Researcher: What stands out at this site is a histidine, the first in a His-Glu-Ile-Val-His stretch of helix, a pattern typical of zinc metalloproteases. The target is a DUF922 domain-containing protein from Bryobacterales, and the binder is an 81-residue minibinder.
Target sequence: MRSLPAFAILIGLAGSTGAGGAEPVRLGVYLQAPASTSAEVLESLRLEVERVVSRPGIQVHWRNQIDGNEAFHRVLVVRLRGSCTTELPAVLRRPAALGSTHVNNGRVQPFIDISCDQVTSALSRNWDWPTPRIPGDLYGRALARVVSHEIVHALTESVDHDECGLMKPFFDRHDLLARNLSLAPPSLARLDRALSLGIRGAD
Starting binder, the first incumbent: MAVKPSHHSSGDGDDDEDEKIMELFAQAYEKLLELVEKGKLSEREAYRLILQLLVKVFQAFESGDTSAVIEALEELMQELQ

Structure prediction before any mutation:
Amino acid sequence: MRSLPAFAILIGLAGSTGAGGAEPVRLGVYLQAPASTSAEVLESLRLEVERVVSRPGIQVHWRNQIDGNEAFHRVLVVRLRGSCTTELPAVLRRPAALGSTHVNNGRVQPFIDISCDQVTSALSRNWDWPTPRIPGDLYGRALARVVSHEIVHALTESVDHDECGLMKPFFDRHDLLARNLSLAPPSLARLDRALSLGIRGAD
Amino acid sequence: MAVKPSHHSSGDGDDDEDEKIMELFAQAYEKLLELVEKGKLSEREAYRLILQLLVKVFQAFESGDTSAVIEALEELMQELQ
Repeated sequence: MRSLPAFAILIGLAGSTGAGGAEPVRLGVYLQAPASTSAEVLESLRLEVERVVSRPGIQVHWRNQIDGNEAFHRVLVVRLRGSCTTELPAVLRRPAALGSTHVNNGRVQPFIDISCDQVTSALSRNWDWPTPRIPGDLYGRALARVVSHEIVHALTESVDHDECGLMKPFFDRHDLLARNLSLAPPSLARLDRALSLGIRGAD
Repeated sequence: MAVKPSHHSSGDGDDDEDEKIMELFAQAYEKLLELVEKGKLSEREAYRLILQLLVKVFQAFESGDTSAVIEALEELMQELQ
């Protein structure tokens, strides 16, 4: 019974559309970020998440406040934890999870935490940056890859990983910064299946 | 490092309150699923309640004022009994 998906009820509760064509799933992402997070980082984060997660069947809608009148097929709360500045830290954190999707009694919950301190440490470890700062667009890209990875877990309600691509079980600095990192076919199939199970029309 | 099961280590009291909120949300969610499976609550009503709870949780995370959302979740759990 562990796999009864939390989102199956949320998906099944979305209103139906009268249109005969496929409409995109509207995903509401409520993003909390520390005040120290620059606009450049946030913009880079949003663009990269949209590039990776948005597909003809998904529209990502970013919110920093909840409007009770707005309807989405799926809602996720994403929190950036720690210091999300681009300045290199004096002391690196011991390696730990870059992000997590909350799970309770085997059921995926709509809460995602991202450790800015761990991302910063991963980008800083054994790296000779030309200044004592990580470029904001690269920092945003790195954060976005962790966010997107967790979003896919939350949407598919799966802990499964791929051998390559966005859903690898571990990211190194190269994965966080590479020009491209995208979903491999097994995770694309899981995502398509999860979305087809009733994320249609917002009430 | 990408995905981990929900396993957090914290020495901060604020993290303890956040964990309690997420635990109460999960309990309410499980109960709402049970009521829908028993036919005592429609899927539409359960979705509306879940969304309202998420709104309150997000607001508590933004403001740091967790007491009102904890009370609301505890009251809902009593009503769902």

Modeller: That histidine is the target's His149, with Glu150 and His153 close by. Elsewhere the site offers a greasy patch at Val75, Pro110 and Phe111, and two arginines, Arg79 and Arg81, on a strand. The structures are computed, and the verdicts on binding are predictions too, with no laboratory affinity measurements behind them.

Researcher: Take F25V plus Y47W. In the binder's helix 1, Phe25 packs against the target's Pro110 and Phe111. In helix 2, Tyr47 touches Leu10 and Leu13, and its side chain hydrogen-bonds to the backbone of Phe72. Does this design reduce how well the binder holds the target?

Modeller: Yes, the hold is predicted to weaken, so the incumbent stays. The pose shifts: Val25 keeps only Phe111, while Trp47 moves to Val75 and Pro110. The smaller side chain at 25 probably covers less of the greasy patch, but the pair can't be separated.

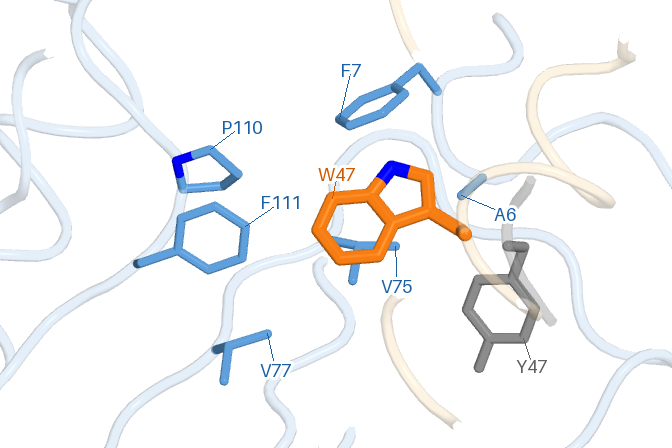
Y47W near the target's Val75, Pro110 and Phe111, with the old side chain gray, the new one orange and the target's residues blue. Each close-up shows one of several predicted models, with close polar atoms joined by dashes; the text counts only contacts that most of the models share.

Researcher: What's the verdict on F25V plus Y47M, which starts from the same contacts at Phe25 and Tyr47?

Modeller: Unfavourable, with much weaker binding predicted; the incumbent stays. Val25 again reaches only Phe111, and Met47 touches Leu10 alone. In the shifted pose, the binder's Asp18 also loses its salt bridge with Arg79. Methionine lacks tyrosine's hydroxyl, so the lost hydrogen bond may contribute.

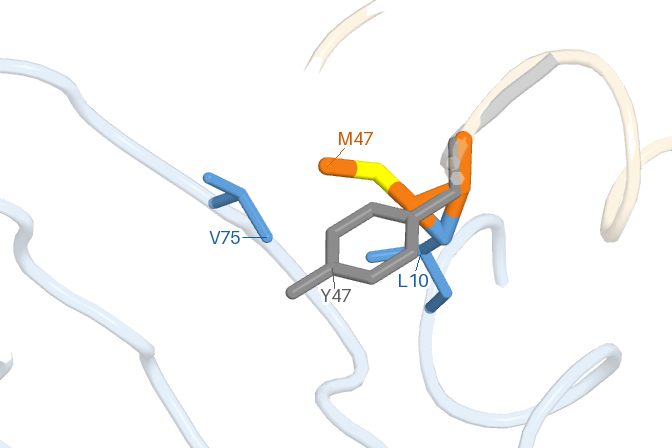
Y47M with the target's Leu10 and Val75.

Researcher: Categorise A2V plus D18L: affinity-enhancing, affinity-reducing or affinity-neutral. Ala2, in the binder's leading loop, makes slight contact with Gly99, Ser100, Glu150, Pro169 and Phe170. Asp18, in helix 1, forms a salt bridge with Arg79.

Modeller: Affinity-reducing, by prediction, and the incumbent stays. Val2 grazes only Gly99 and Ser100, and Leu18 has little contact with Arg79. Leucine carries no charge to pair with the arginine, a likely part of the loss, though A2V comes along with it.

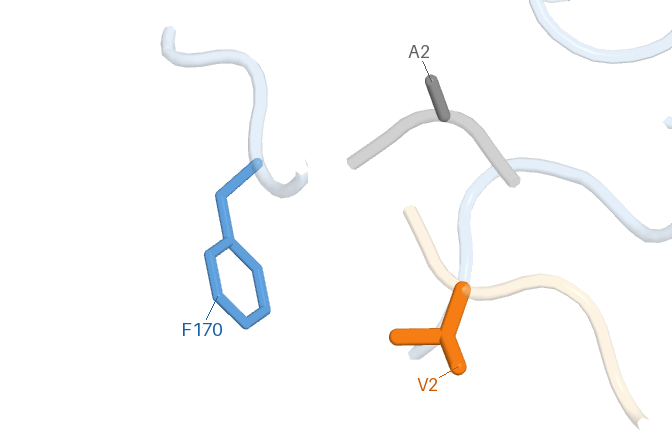
A2V beside the target's Phe170.

Researcher: Does F25N plus F61K reduce the predicted hold? Phe25 covers Pro110 and Phe111. Phe61, in helix 2, packs on Arg79 and Phe111, and its backbone hydrogen-bonds to Gln32.

Modeller: Yes, by a large margin, and the incumbent stays. The model can't place this design reliably, so there are no new contacts to read. Both mutations put polar side chains where aromatic rings met Phe111, and Lys61 would also bring positive charge towards Arg79. Either could plausibly hurt.

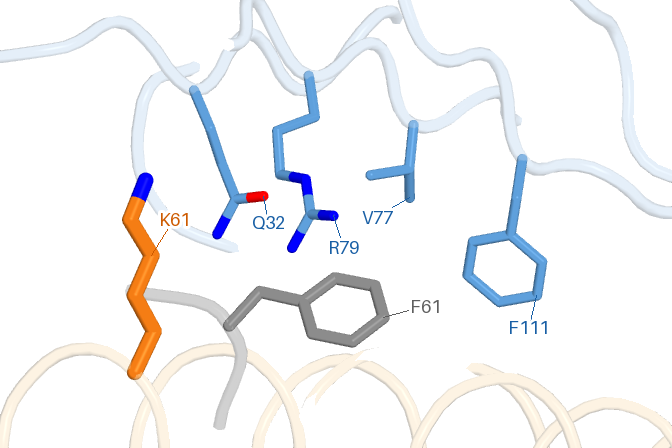
F61K with the target's Gln32, Val77, Arg79 and Phe111.

Researcher: What's the verdict on L54W alone? Leu54, in helix 2, packs on Val75, Pro110 and Phe111.

Modeller: Unfavourable, with far weaker binding predicted. The incumbent stays. No dependable pose emerges, but this is a single mutation, so the loss belongs to it. Tryptophan is much larger than leucine and may not fit the space there.

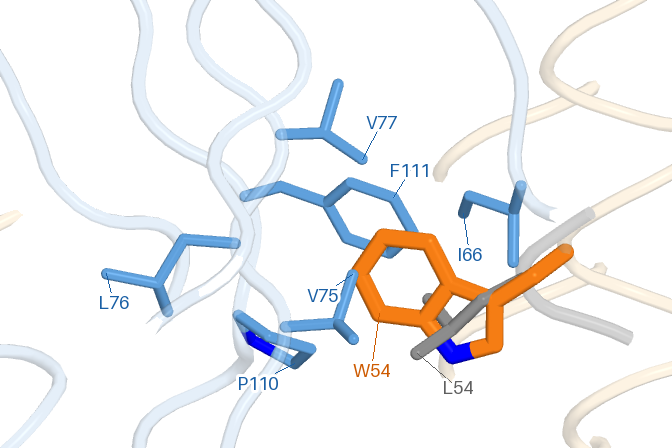
L54W against the target's Val75, Pro110 and Phe111.

Researcher: Categorise F25L plus L33M. Phe25 has its usual Pro110 and Phe111 contacts; Leu33, further along helix 1, touches the target's Ile9.

Modeller: Strongly affinity-reducing, as predicted, so the incumbent stays. Leu25 retains Phe111 but not Pro110, and Met33 swaps Ile9 for Arg107. The pose shifts, and the salt bridge to Arg79 passes from Asp18 to its neighbour Glu19. Leucine is greasy but has no aromatic ring, which may matter at 25; the pairing leaves that open.

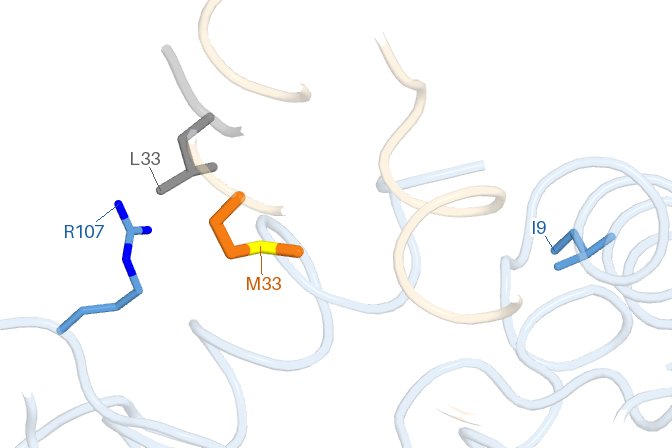
L33M near the target's Ile9 and Arg107.

Researcher: Does A46D plus L54F reduce how well the binder holds on? Ala46, in helix 2, has no lasting contact with the target, while Leu54 sits on Val75, Pro110 and Phe111.

Modeller: Yes, the hold is predicted to be much reduced, and the incumbent stays. Again the pose is unreliable. Phenylalanine is bulkier than leucine, so crowding at 54 is a reasonable suspicion, but A46D could share the blame.

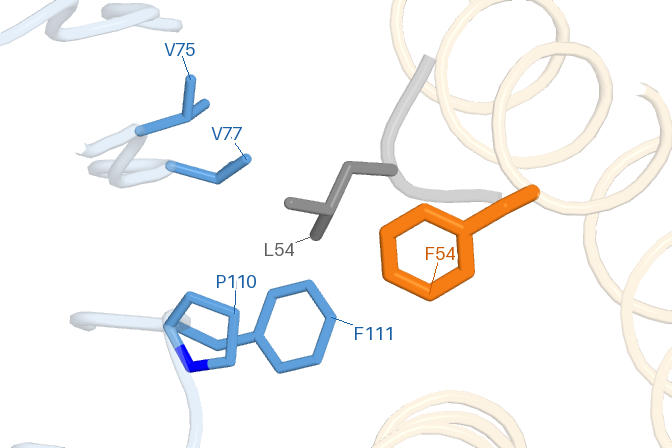
L54F with the target's Val75, Val77, Pro110 and Phe111.

Researcher: What's the verdict on M1P plus L54H? Met1, in the leading loop, packs on Leu98, and Leu54 covers the same greasy patch as before.

Modeller: Unfavourable, and heavily so in the predictions. The incumbent stays, and no pose can be trusted. Histidine is more polar than leucine, a poor match for Val75 and Phe111, though M1P isn't ruled out as a cause.

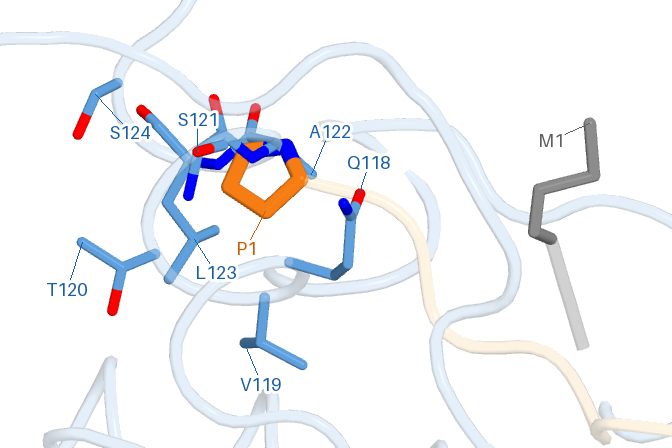
M1P with the target's stretch from Gln118 to Ser124.

Researcher: Categorise V3A plus F61W. Val3, in the leading loop, lightly touches Gly99, His149, Glu150, His153 and Pro169. Phe61 packs on Arg79 and Phe111.

Modeller: Affinity-reducing, by prediction; the incumbent stays. Ala3 now packs on Leu98. Trp61 retains Phe61's contacts, backbone hydrogen bond included, and adds Val77, while the binder's Glu62 loses Gln32. Those contacts don't explain the drop.

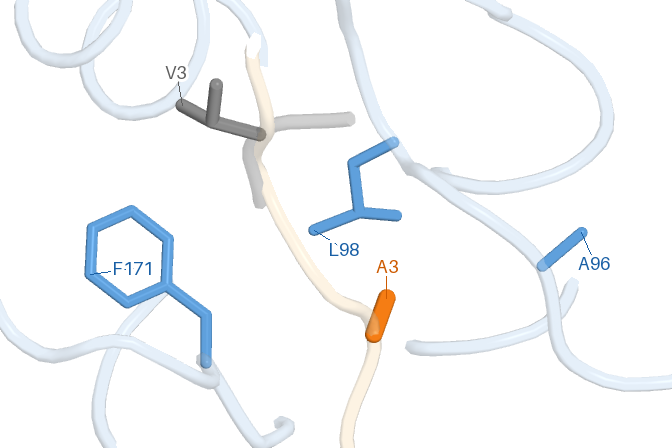
V3A near the target's Ala96, Leu98 and Phe171.

Researcher: Does E19Q plus Y47W reduce the predicted hold? Glu19, in helix 1, just grazes His102. Tyr47 touches Leu10 and Leu13 and bonds to Phe72's backbone.

Modeller: Yes, the hold is predicted to be weaker, and the incumbent stays. Gln19 has no steady contact, and Trp47 moves onto Arg74 and Val75. In the shifted pose Asp18 loses its salt bridge with Arg79, which may account for part of the loss, whichever mutation causes it.

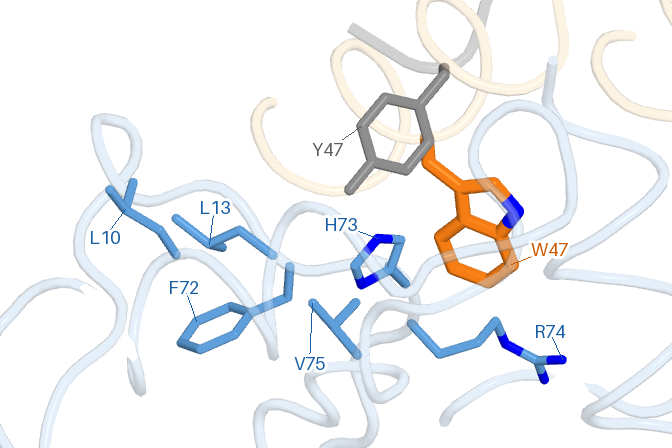
Y47W with the target's Leu10, Phe72, Arg74 and Val75.

Researcher: What's the verdict on Y29F plus L33K? Tyr29, in helix 1, packs on Ala6 and Arg107, and its side chain hydrogen-bonds to Ala6's backbone. Leu33 touches Ile9.

Modeller: Unfavourable, with weaker binding predicted. The incumbent stays. Phe29 packs on Phe7 and Arg107 but, without a hydroxyl, can't make the old hydrogen bond. Lys33 packs on Phe7 and sits close to Arg107, where like charges probably repel. The two effects can't be told apart.

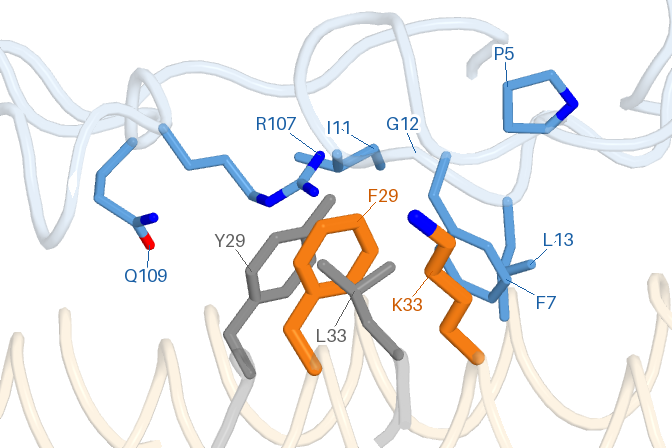
Y29F and L33K around the target's Phe7 and Arg107.

Researcher: Categorise F25P plus L54F, two mutations facing Pro110 and Phe111, with Leu54 also on Val75.

Modeller: Strongly affinity-reducing, as predicted, and the incumbent stays. The model finds no dependable pose. Proline tends to break helices, and position 25 lies within helix 1, so the fold itself may suffer; L54F adds its own uncertainty.

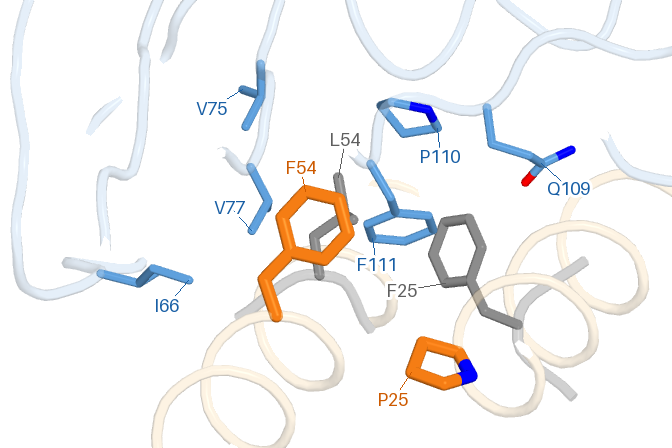
F25P and L54F at the target's Val75, Pro110 and Phe111.

Researcher: Does A2S plus V55A reduce how well the binder holds the target? Ala2 skims Gly99, Ser100, Glu150, Pro169 and Phe170; Val55, in helix 2, packs on Ile66.

Modeller: No, the hold is predicted to be about the same, and the incumbent stays. Ser2 packs on Phe170, and Ala55 still reaches Ile66. Both changes are small in size, which fits the flat result.

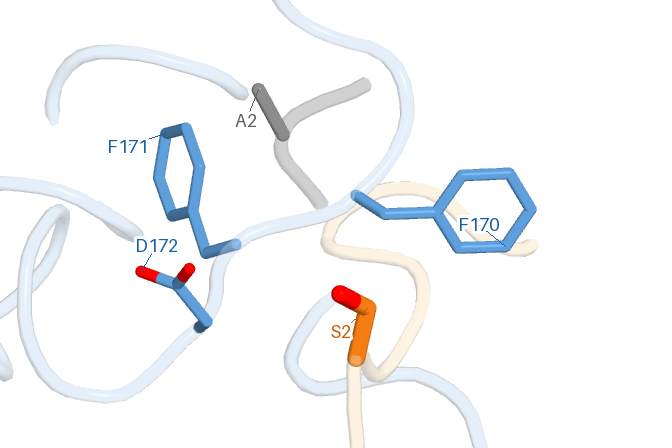
A2S with the target's Phe170, Phe171 and Asp172.

Researcher: What's the verdict on Y29R plus V69M? Tyr29 contacts Ala6 and Arg107. Val69, in helix 3, has no steady contact with the target.

Modeller: Favourable: binding is predicted to improve, so both mutations carry forward in a new incumbent. Arg29 forms a salt bridge with the target's Glu157, and its side chain hydrogen-bonds to Val108's backbone. Opposite charges make Arg29 the likelier contributor, as Met69 still touches nothing steadily, but the pair isn't separated. The pose also shifts, bringing Val3 onto Ala96 and Ala97 and costing Leu33 its contact with Ile9.

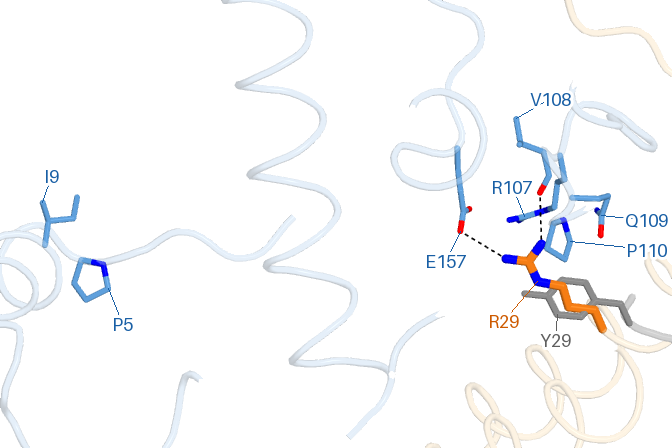
Y29R with the target's Arg107, Val108 and Glu157.

Researcher: Categorise D18I plus E43D against this incumbent. Asp18 pairs with Arg79, and Glu43, in helix 2, brushes Gly201.

Modeller: Affinity-reducing, by prediction; the incumbent stays. Ile18 still packs on Arg79 but can't form a salt bridge, a likely cost. Asp43 has no steady contact. The pose shifts too, and the leading segment loses backbone hydrogen bonds to Leu98 and Phe171, so the cause remains mixed.

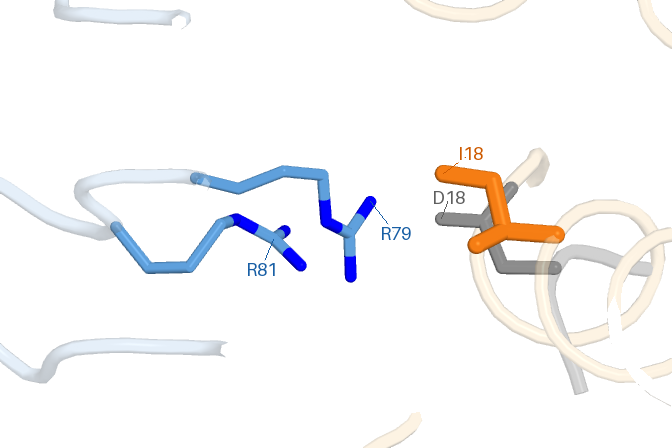
D18I beside the target's Arg79 and Arg81.

Researcher: Does V3R alone reduce the predicted hold? In the incumbent, Val3 packs on Pro95, Ala96, Ala97 and Leu98 and shares a backbone hydrogen bond with Phe171.

Modeller: No, the hold is predicted to be about unchanged, and the incumbent stays. Arg3 has no steady contact with the target, so the lost contacts don't explain the flat result.

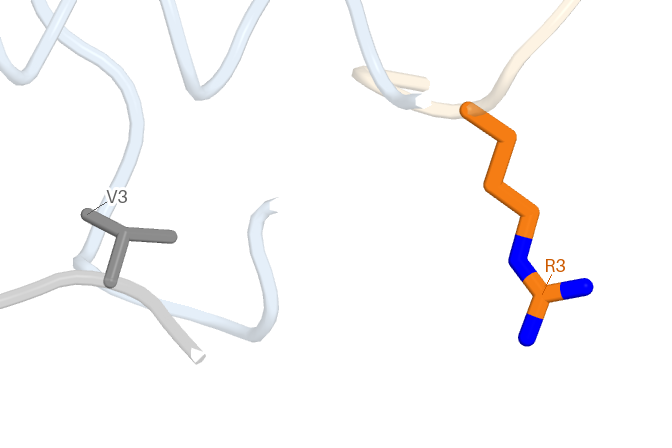
V3R, with no target residue close enough to be drawn.

Researcher: What's the verdict on E62V alone? Glu62, in helix 2, has only light contact with Leu31, Gln32 and Asn64.

Modeller: Favourable: stronger binding is predicted, and E62V joins the incumbent. Val62 packs on Gln32. Glutamate's charge had no partner in the model, so removing it may help.

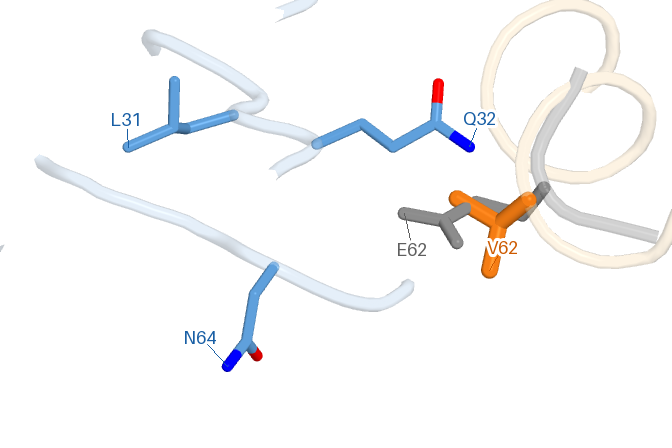
E62V near the target's Leu31, Gln32 and Asn64.

Researcher: Categorise K4H plus L51N. Lys4, on the binder's short strand, has no steady contact, while Leu51, in helix 2, packs on Val75.

Modeller: Affinity-enhancing, by prediction, and both mutations carry forward. Asn51's side chain hydrogen-bonds to the backbones of Phe72 and Val75, and it packs on Arg74 and Val75. His4 pairs with Gly99 through backbone alone. Asparagine's polar side chain plausibly helps, but the shares of the two mutations are unknown.

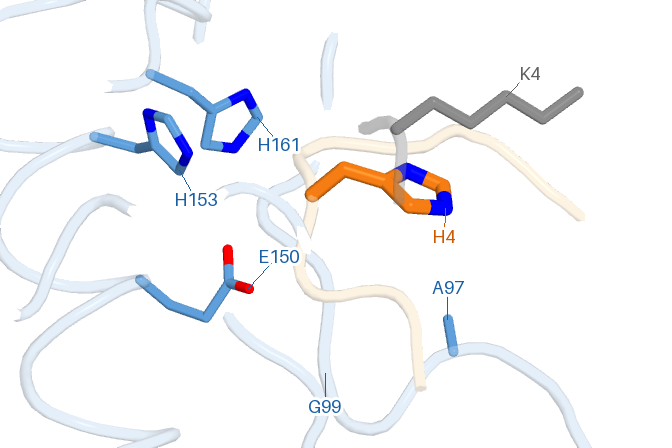
K4H with the target's Ala97, Gly99, Glu150 and His153.

Researcher: Which design is the overall best, and how does it compare with the start?

Modeller: This last incumbent, carrying K4H, Y29R, L51N, E62V and V69M. It is predicted to bind far better than the starting design, with a confidently modelled interface.
Final binder: MAVHPSHHSSGDGDDDEDEKIMELFAQAREKLLELVEKGKLSEREAYRLINQLLVKVFQAFVSGDTSAMIEALEELMQELQ

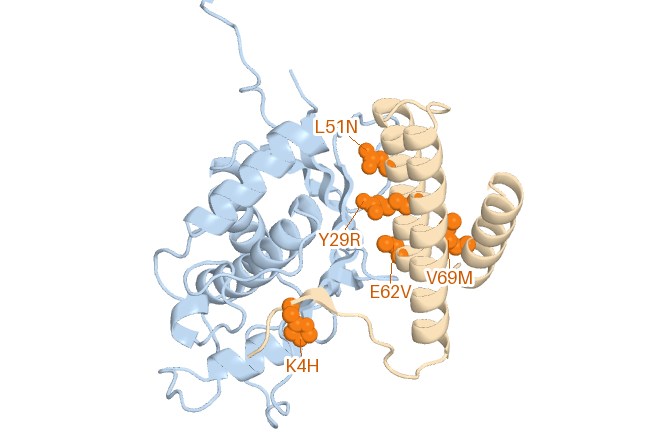
The whole final complex, target pale blue and binder pale orange, with side chains that differ from the start as orange spheres.

Researcher: So what does this target want from a binder?

Modeller: The predictions favor a greasy core facing Val75, Pro110 and Phe111. Leucine at 54 looks least replaceable: tryptophan alone is strongly unfavourable, and phenylalanine and histidine fare badly in pairs. Phenylalanine at 25 is also favored, since valine, leucine, asparagine and proline all appear in weaker designs, though never alone. Phe61 is worth keeping on the same terms; lysine and tryptophan there both come with a second mutation.

Around that core, charge should match charge. Asp18 suits Arg79, and Asp15 pairs with Arg81 in the final model. Arginine at 29 can meet Glu157, while lysine at 33 risks repulsion from Arg107. At 51, a side chain able to hydrogen-bond to exposed backbone looks useful, and at 62 a small greasy residue is preferred to an unpaired acid.

Researcher: And where is there freedom?

Modeller: Position 3 tolerates arginine in the predictions, and the A2S and V55A pair is neutral. Tyr47 is less settled: tryptophan and methionine accompany losses, but always with another mutation. What the predictions advise against is bulk or polarity at 54, proline within helix 1, and uncharged replacements for Asp18.